The starting design is an 89-residue helical minibinder that rests its first two helices against the target, an HNH endonuclease. All structures and outcomes here are computed rather than measured, so every effect on binding is a prediction.

Target sequence: MIDIALKKLCRCGKVIDYNKRMCDECKNKYDKSKKESYKEYKKNRKDNREQKFYSSKEWIPVRDMVRRKYNNICLYSYYVNKEIKYCNVMHHIIELKENWDKRLDIDNLIPLSDKVHKIVHRAYDRSAKDKKEMQELLRELKRKYEKEFGTNLKS

Starting design: SLLAQIFTIVANDDTLPQDAKDHLLKSAHEARLVKEEKDPKKREEKKAKLRKLADKLKEVAAELKKNKASPAVVQAAEDLVKVVAKLLQ

Predicted starting complex, target first:
Amino acid sequence: MIDIALKKLCRCGKVIDYNKRMCDECKNKYDKSKKESYKEYKKNRKDNREQKFYSSKEWIPVRDMVRRKYNNICLYSYYVNKEIKYCNVMHHIIELKENWDKRLDIDNLIPLSDKVHKIVHRAYDRSAKDKKEMQELLRELKRKYEKEFGTNLKS
Amino acid sequence: SLLAQIFTIVANDDTLPQDAKDHLLKSAHEARLVKEEKDPKKREEKKAKLRKLADKLKEVAAELKKNKASPAVVQAAEDLVKVVAKLLQ
Repeated sequence: MIDIALKKLCRCGKVIDYNKRMCDECKNKYDKSKKESYKEYKKNRKDNREQKFYSSKEWIPVRDMVRRKYNNICLYSYYVNKEIKYCNVMHHIIELKENWDKRLDIDNLIPLSDKVHKIVHRAYDRSAKDKKEMQELLRELKRKYEKEFGTNLKS
Repeated sequence: SLLAQIFTIVANDDTLPQDAKDHLLKSAHEARLVKEEKDPKKREEKKAKLRKLADKLKEVAAELKKNKASPAVVQAAEDLVKVVAKLLQ
């Protein structure tokens, strides 16, 4: 009795083997995007310390744990836009260049989509007042999510 | 809450077809918005949005059961169908 290979749907709707993350088409798009992101990162290596941090053994487990803690979704999209968007970036509310010591603080991390991440950075760049207000909003979104879903800050 | 537990079970399942996962998460989110809305007029507006999701939600739950998705996910999807039906009464 052969189970005809377990199947699932890719995000694009194509039928794939159950043990795969994505179809070949989506994988190709992912791989191209990953290569392009790496090239850009490499060209902007003025801050070597930050580059080493993002690939470090101390960052990756913390990033992944916080992402899982918040159910892999963009908190801003969830509350402000009232829509489900998956996390693409783990944002440091207080940026690395402002306070290196907070680089691993869970309270300083919030999952965002790429689109929202751009919105947040535009607010940070617009003025000190807009930056402070955005930072407070992001902290409030974390608190609201944790209260509603029972997420423990100490995990 | 039951809706938060359903959301978490679905969000953390890596084996679901993505379109099924998206619909389950959307439905749980919209159901929560209906449940928490105190203004009757706004609640009816949110119920209208939830009603548009309800038929496909039933289809998604049935397909997951038919295709023998994980028991936790199937139960979460079936619970969500019941919660949505009750909210729309």

On binder helix 1, Phe7 sits among target Ile73, Tyr78, Ile84 and Phe149, while Thr8, Ala11 and Asn12 gather around target Asn71. Helix 2 stretches from target Tyr86 to target Glu148, which forms a salt bridge with binder Arg32. This is the first working design.

## Round 1: Positions 11, 29 and 36

Is the interaction with the target likely to be reinforced by Ala11Gly/His29Asn/Glu36Lys?

Result: No, it is likely undermined, and the edits are dropped. In the working design, Ala11 touches target Asn71, His29 lies against target Tyr78, Lys82 and Ile84, and Glu36 sits near the like-charged target Glu148. Lysine might relieve that repulsion, but the other two edits shrink side chains, and glycine tends to loosen helices. The variant has no reliable placement, and the three effects cannot be separated.

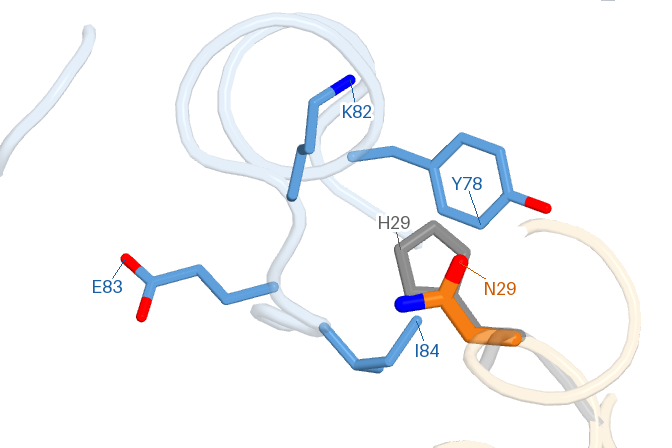
His29Asn overlaid on the earlier pose near target Tyr78, Lys82 and Ile84, with the old side chain gray, the new one orange and target residues blue. Here and below, any dashes link polar atoms that lie close in one sampled model; a bond that most other predictions lack is treated as absent in the text.

## Round 2: Positions 7, 16, 25 and 69

Would Phe7Val/Leu16Val/Leu25Phe/Ala69Val be considered an affinity-maturing change?

Result: No, predicted affinity erodes, and the working design stands. Valine probably cannot fill the hydrophobic patch that Phe7 occupies, and phenylalanine may crowd the spot where Leu25 meets target Tyr86. Binder Leu16 and Ala69 lie in loops without lasting target contacts. With no trustworthy pose for the variant, these reasons remain inferences.

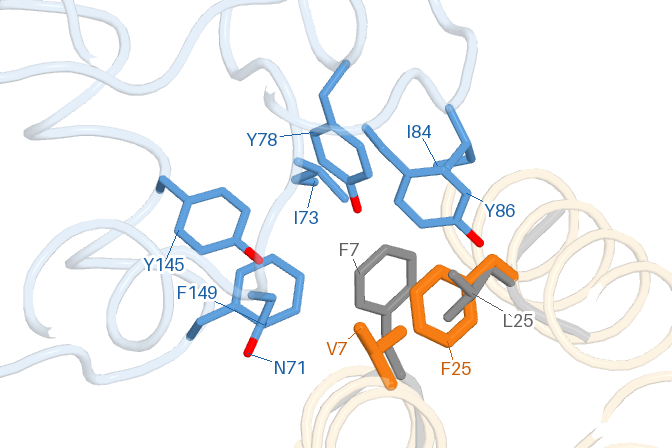
Phe7Val/Leu25Phe overlaid on the earlier pose, with target Ile73, Tyr78, Ile84, Tyr86 and Phe149.

## Round 3: Positions 18, 19 and 22

Is Gln18Ser/Asp19Lys/Asp22Ser harmful or helpful to the complex?

Result: Harmful, by prediction, so it is set aside. Gln18 and Asp22, early in helix 2, both hydrogen-bond to target Tyr86, while Asp19 has no regular partner on the target. Serine can hydrogen-bond too but may be too short to reach. The variant's placement is too uncertain to confirm this.

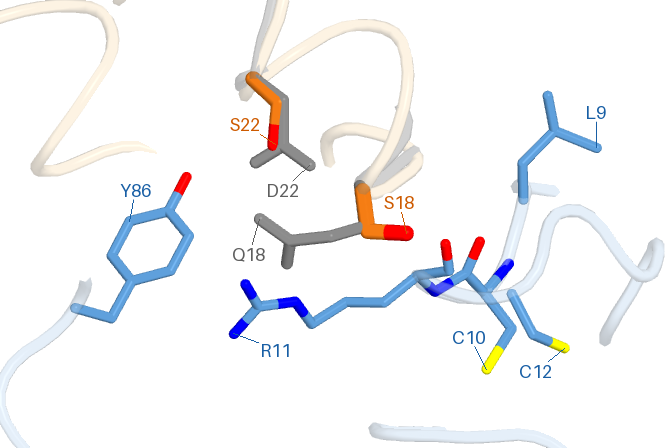
Gln18Ser/Asp22Ser overlaid on the earlier pose, with target Tyr86 and Leu9 through Cys12.

## Round 4: Position 29

Is His29Gln likely to reinforce the interaction?

Result: Yes, it is likely reinforced, and the edit enters the working design. Glutamine keeps the histidine's packing against target Tyr78, Lys82 and Ile84 and adds a hydrogen bond to the backbone of Tyr78. Binder Lys26 also gains one to the backbone of target Lys82. The flexible amide seems to suit a site that offers both side-chain surface and exposed backbone.

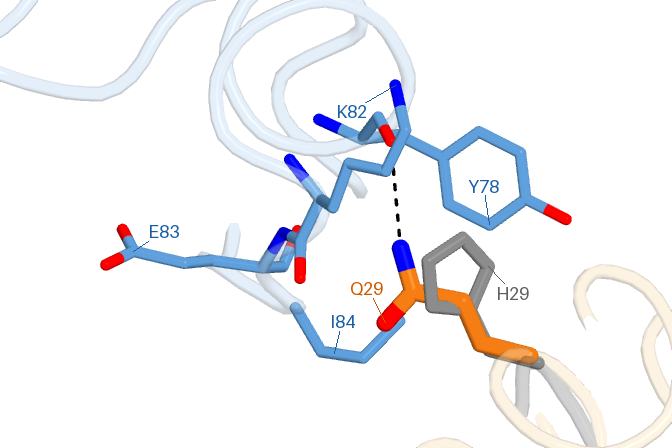
His29Gln beside target Tyr78, Lys82, Glu83 and Ile84.

## Round 5: Positions 11, 12 and 32

Would Ala11Val/Asn12Lys/Arg32His mature affinity?

Result: No, predicted affinity erodes sharply, and the edits are discarded. Ala11 and Asn12 both meet target Asn71, where valine adds bulk and lysine replaces a hydrogen-bonding amide. Arg32 hydrogen-bonds to target Tyr78 and pairs with target Glu148, a role that the shorter, mostly neutral histidine is unlikely to fill. No dependable pose emerges to show which change matters most.

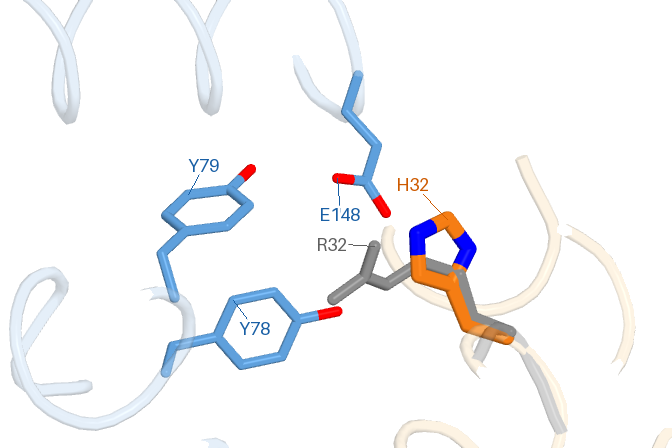
Arg32His overlaid on the earlier pose, with target Tyr78, Tyr79 and Glu148.

## Round 6: Positions 7, 25 and 32

Does Phe7Asn/Leu25Ala/Arg32Lys harm or help the complex?

Result: It is predicted to do great harm and is not kept. Asparagine puts a small polar group where Phe7 fills the hydrophobic patch, and alanine trims the side chain covering target Ile84 and Tyr86. Lysine retains the charge of Arg32 but lacks its broad hydrogen-bonding head. Lost packing is a plausible cause, although the variant cannot be placed with confidence.

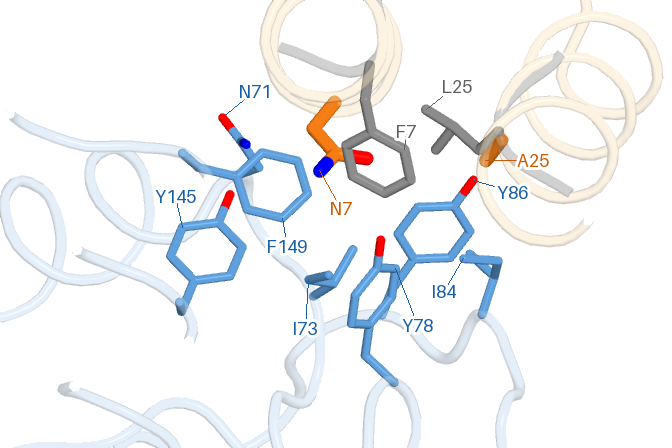
Phe7Asn/Leu25Ala overlaid on the earlier pose, with target Ile73, Tyr78, Ile84, Tyr86 and Phe149.

## Round 7: Position 11

Is the interaction likely to be reinforced by Ala11Tyr?

Result: No, it is likely undermined severely, so alanine stays. The methyl group of Ala11 lies directly against target Asn71, and with tyrosine there the binder finds no convincing pose. Because this edit comes alone, it suggests that helix 1 runs too close to the target here to admit a large ring.

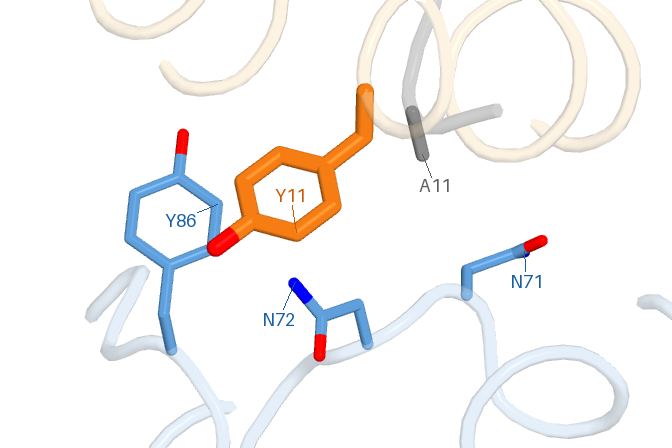
Ala11Tyr overlaid on the earlier pose, with target Asn71, Asn72 and Tyr86.

## Round 8: Position 32

Would Arg32Gln count as an affinity-maturing change?

Result: No, it erodes computed affinity, and arginine is retained. Arg32 links target Tyr78 and Glu148, whereas glutamine holds no consistent contact and the binder adopts a different pose. The arginine's reach and positive charge probably help anchor this end of helix 2.

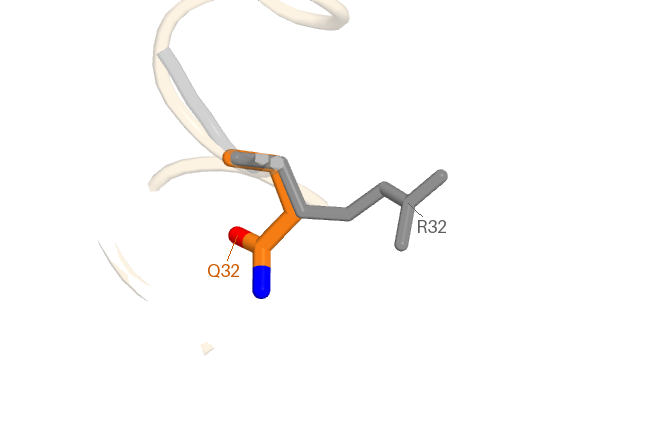
Arg32Gln with the old binder overlaid on the new pose, and no target residue near enough to draw.

## Round 9: Positions 12, 33 and 83

Is Asn12Gln/Leu33Tyr/Val83Ile harmful or helpful to the complex?

Result: Helpful, as modelled, and all three edits are carried forward. Gln12 keeps the hydrogen bond to target Asn71 and adds one to the backbone of target Arg68, plausibly thanks to its extra length. Tyr33 leans on target Lys82 as leucine does, and binder position 83, in helix 4, stays off the interface. The close approach of binder Glu36 to target Glu148 also disappears. No single edit can be given the credit.

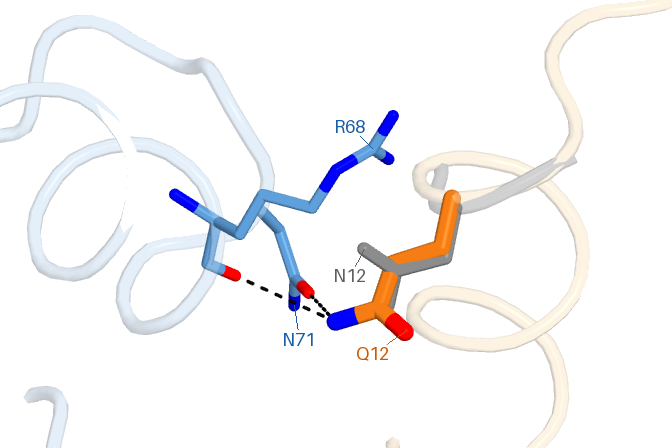
Asn12Gln beside target Arg68 and Asn71.

## Round 10: Position 86

Is Lys86Glu likely to reinforce the interaction?

Result: No, it likely undermines it badly and is dropped. Binder Lys86, in helix 4, has no persistent target contact. The glutamate forms a salt bridge with target Lys52, but in a different pose. A new ion pair apparently counts for little when the established arrangement is lost.

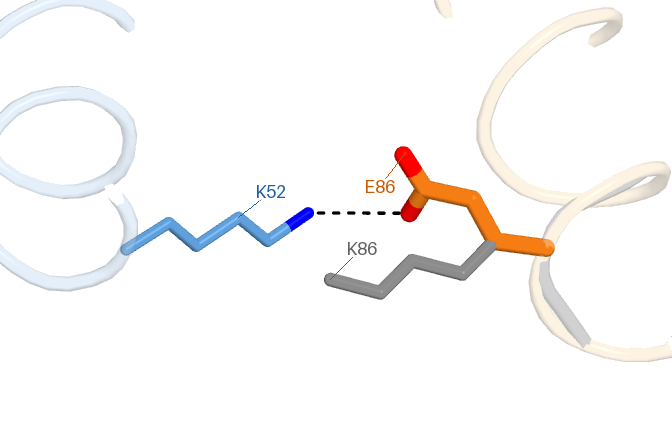
Lys86Glu beside target Lys52, with the old binder overlaid on the new pose.

## Round 11: Position 42

Would Lys42Glu be considered affinity-maturing?

Result: No, expected affinity falls steeply, and lysine stays. Lys42 lies in helix 3 without a regular target partner, and the variant has no reliable pose. The contacts do not explain the loss, though the shift toward negative charge may play a part.

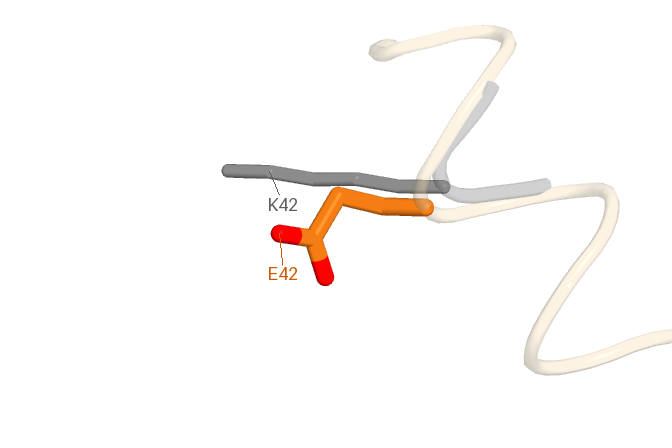
Lys42Glu overlaid on the earlier pose, with no target residue near enough to draw.

## Round 12: Positions 5, 27, 58 and 74

Is Gln5Arg/Ser27Thr/Lys58Pro/Val74Ile harmful or helpful to the complex?

Result: Very helpful, by prediction, and all four edits join the working design. They fall one in each helix, and none steadily touches the target before or after. Binder Arg32 even loses its hydrogen bond to target Tyr78, so contacts do not account for the gain. A subtle reshaping of the binder is possible, particularly as proline tends to bend or break a helix, but no edit is tested alone.

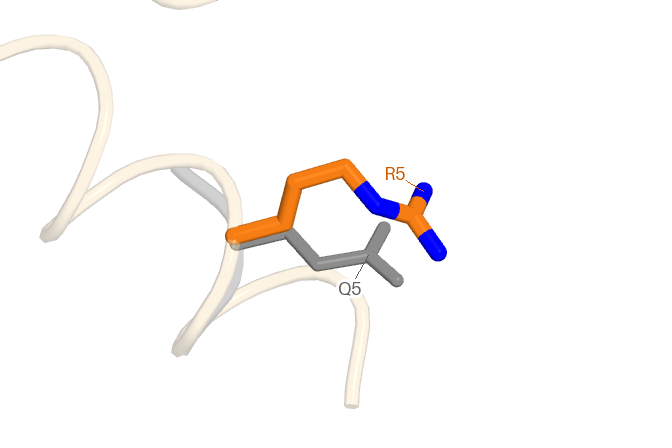
Gln5Arg, with no target residue near enough to draw.

## Round 13: Positions 4, 7 and 32

Is the interaction likely to be reinforced by Ala4Phe/Phe7Leu/Arg32Glu?

Result: No, it is likely much weakened, and the working design stands. Ala4 already touches target Phe149, so a ring may crowd it, while leucine offers the hydrophobic patch less surface than Phe7. Glutamate at position 32 would face target Glu148 with a like charge in place of a salt bridge. Any of these may contribute, and the variant's pose is uncertain.

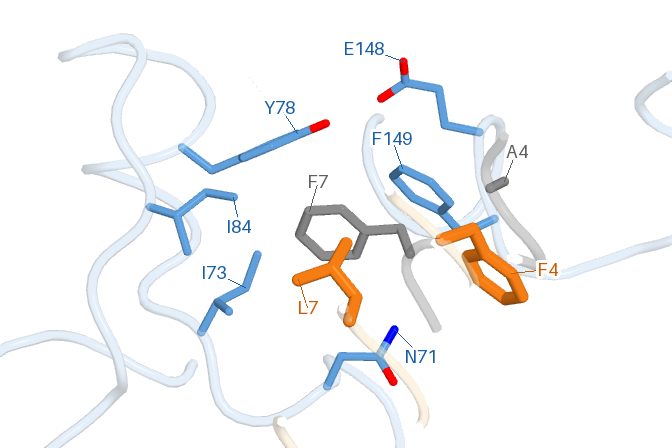
Ala4Phe/Phe7Leu with target Ile73, Tyr78, Ile84, Glu148 and Phe149.

## Round 14: Positions 7, 11 and 26

Would Phe7Trp/Ala11Arg/Lys26Ala mature affinity?

Result: No, predicted affinity erodes heavily, and the edits are left behind. Tryptophan may overfill the site of Phe7, arginine brings bulk to the tight approach to target Asn71, and alanine cannot make the side-chain hydrogen bond from Lys26 to the backbone of target Lys82. Without a credible pose, these explanations are tentative.

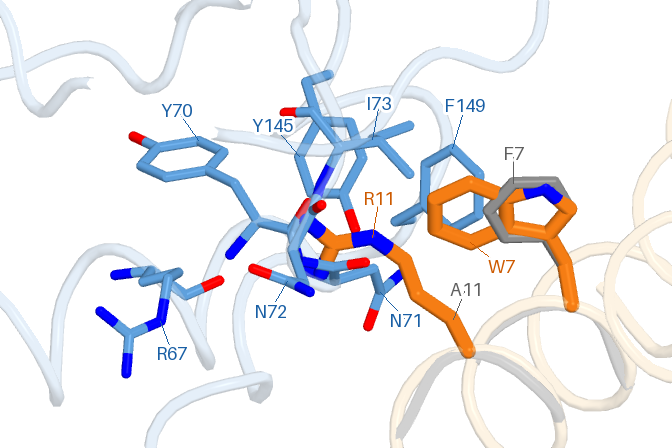
Phe7Trp/Ala11Arg overlaid on the earlier pose, with target Arg67, Tyr70, Asn71, Ile73 and Phe149.

## Round 15: Position 29

Is Gln29Met harmful or helpful to the complex?

Result: Neither; it is predicted to be roughly neutral, and glutamine stays. Gln29 now rests on target Tyr78 and Ile84, and methionine extends that packing to target Lys82 and Glu83. Binder Tyr33 gains a hydrogen bond to the backbone of target Tyr78, but binder Lys26 loses its bond to target Lys82, and binder Lys21 leaves target Tyr86. The gains and losses appear to cancel.

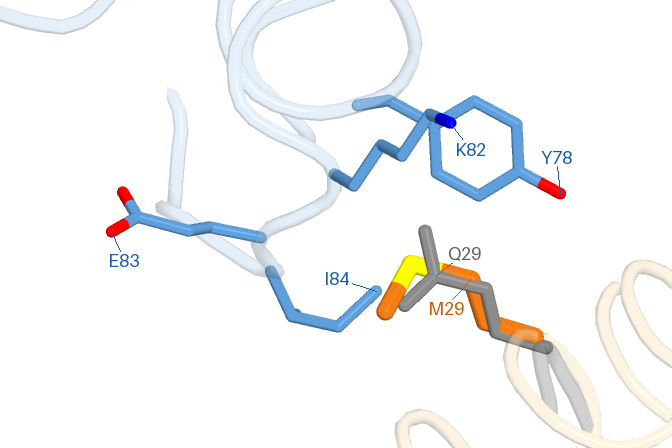
Gln29Met beside target Tyr78, Lys82, Glu83 and Ile84.

## The resulting design

The best design overall comes from round 12 and is predicted to bind far better than the start. It carries Gln5Arg/Asn12Gln/Ser27Thr/His29Gln/Leu33Tyr/Lys58Pro/Val74Ile/Val83Ile.

Final design: SLLARIFTIVAQDDTLPQDAKDHLLKTAQEARYVKEEKDPKKREEKKAKLRKLADKLPEVAAELKKNKASPAVIQAAEDLVKIVAKLLQ

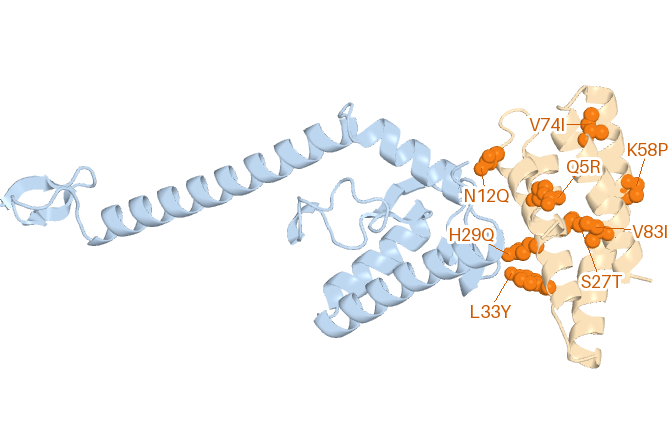
The whole final complex, with the target pale blue, the binder pale orange and side chains that differ from the start as orange spheres.

## What does this target want from a binder?

On helix 1, the predictions favor phenylalanine at position 7 against target Ile73, Tyr78, Ile84 and Phe149, although its replacements all come with other edits. They also favor a small alanine at 11, flanked by hydrogen-bonding Thr8 and Gln12, facing target Asn71 and Arg68.

On helix 2, the favored design surrounds target Tyr86 with polar Gln18 and Asp22 and hydrophobic Leu25, and meets target Lys82 with Lys26 and Tyr33. Position 29 suits a flexible, unbranched glutamine or methionine, and position 32 an arginine to pair with target Glu148.

The predictions argue most directly against a large ring at 11, trading Arg32 for neutral glutamine, and turning binder Lys42 or Lys86 into glutamate, even though both lysines lie outside the interface.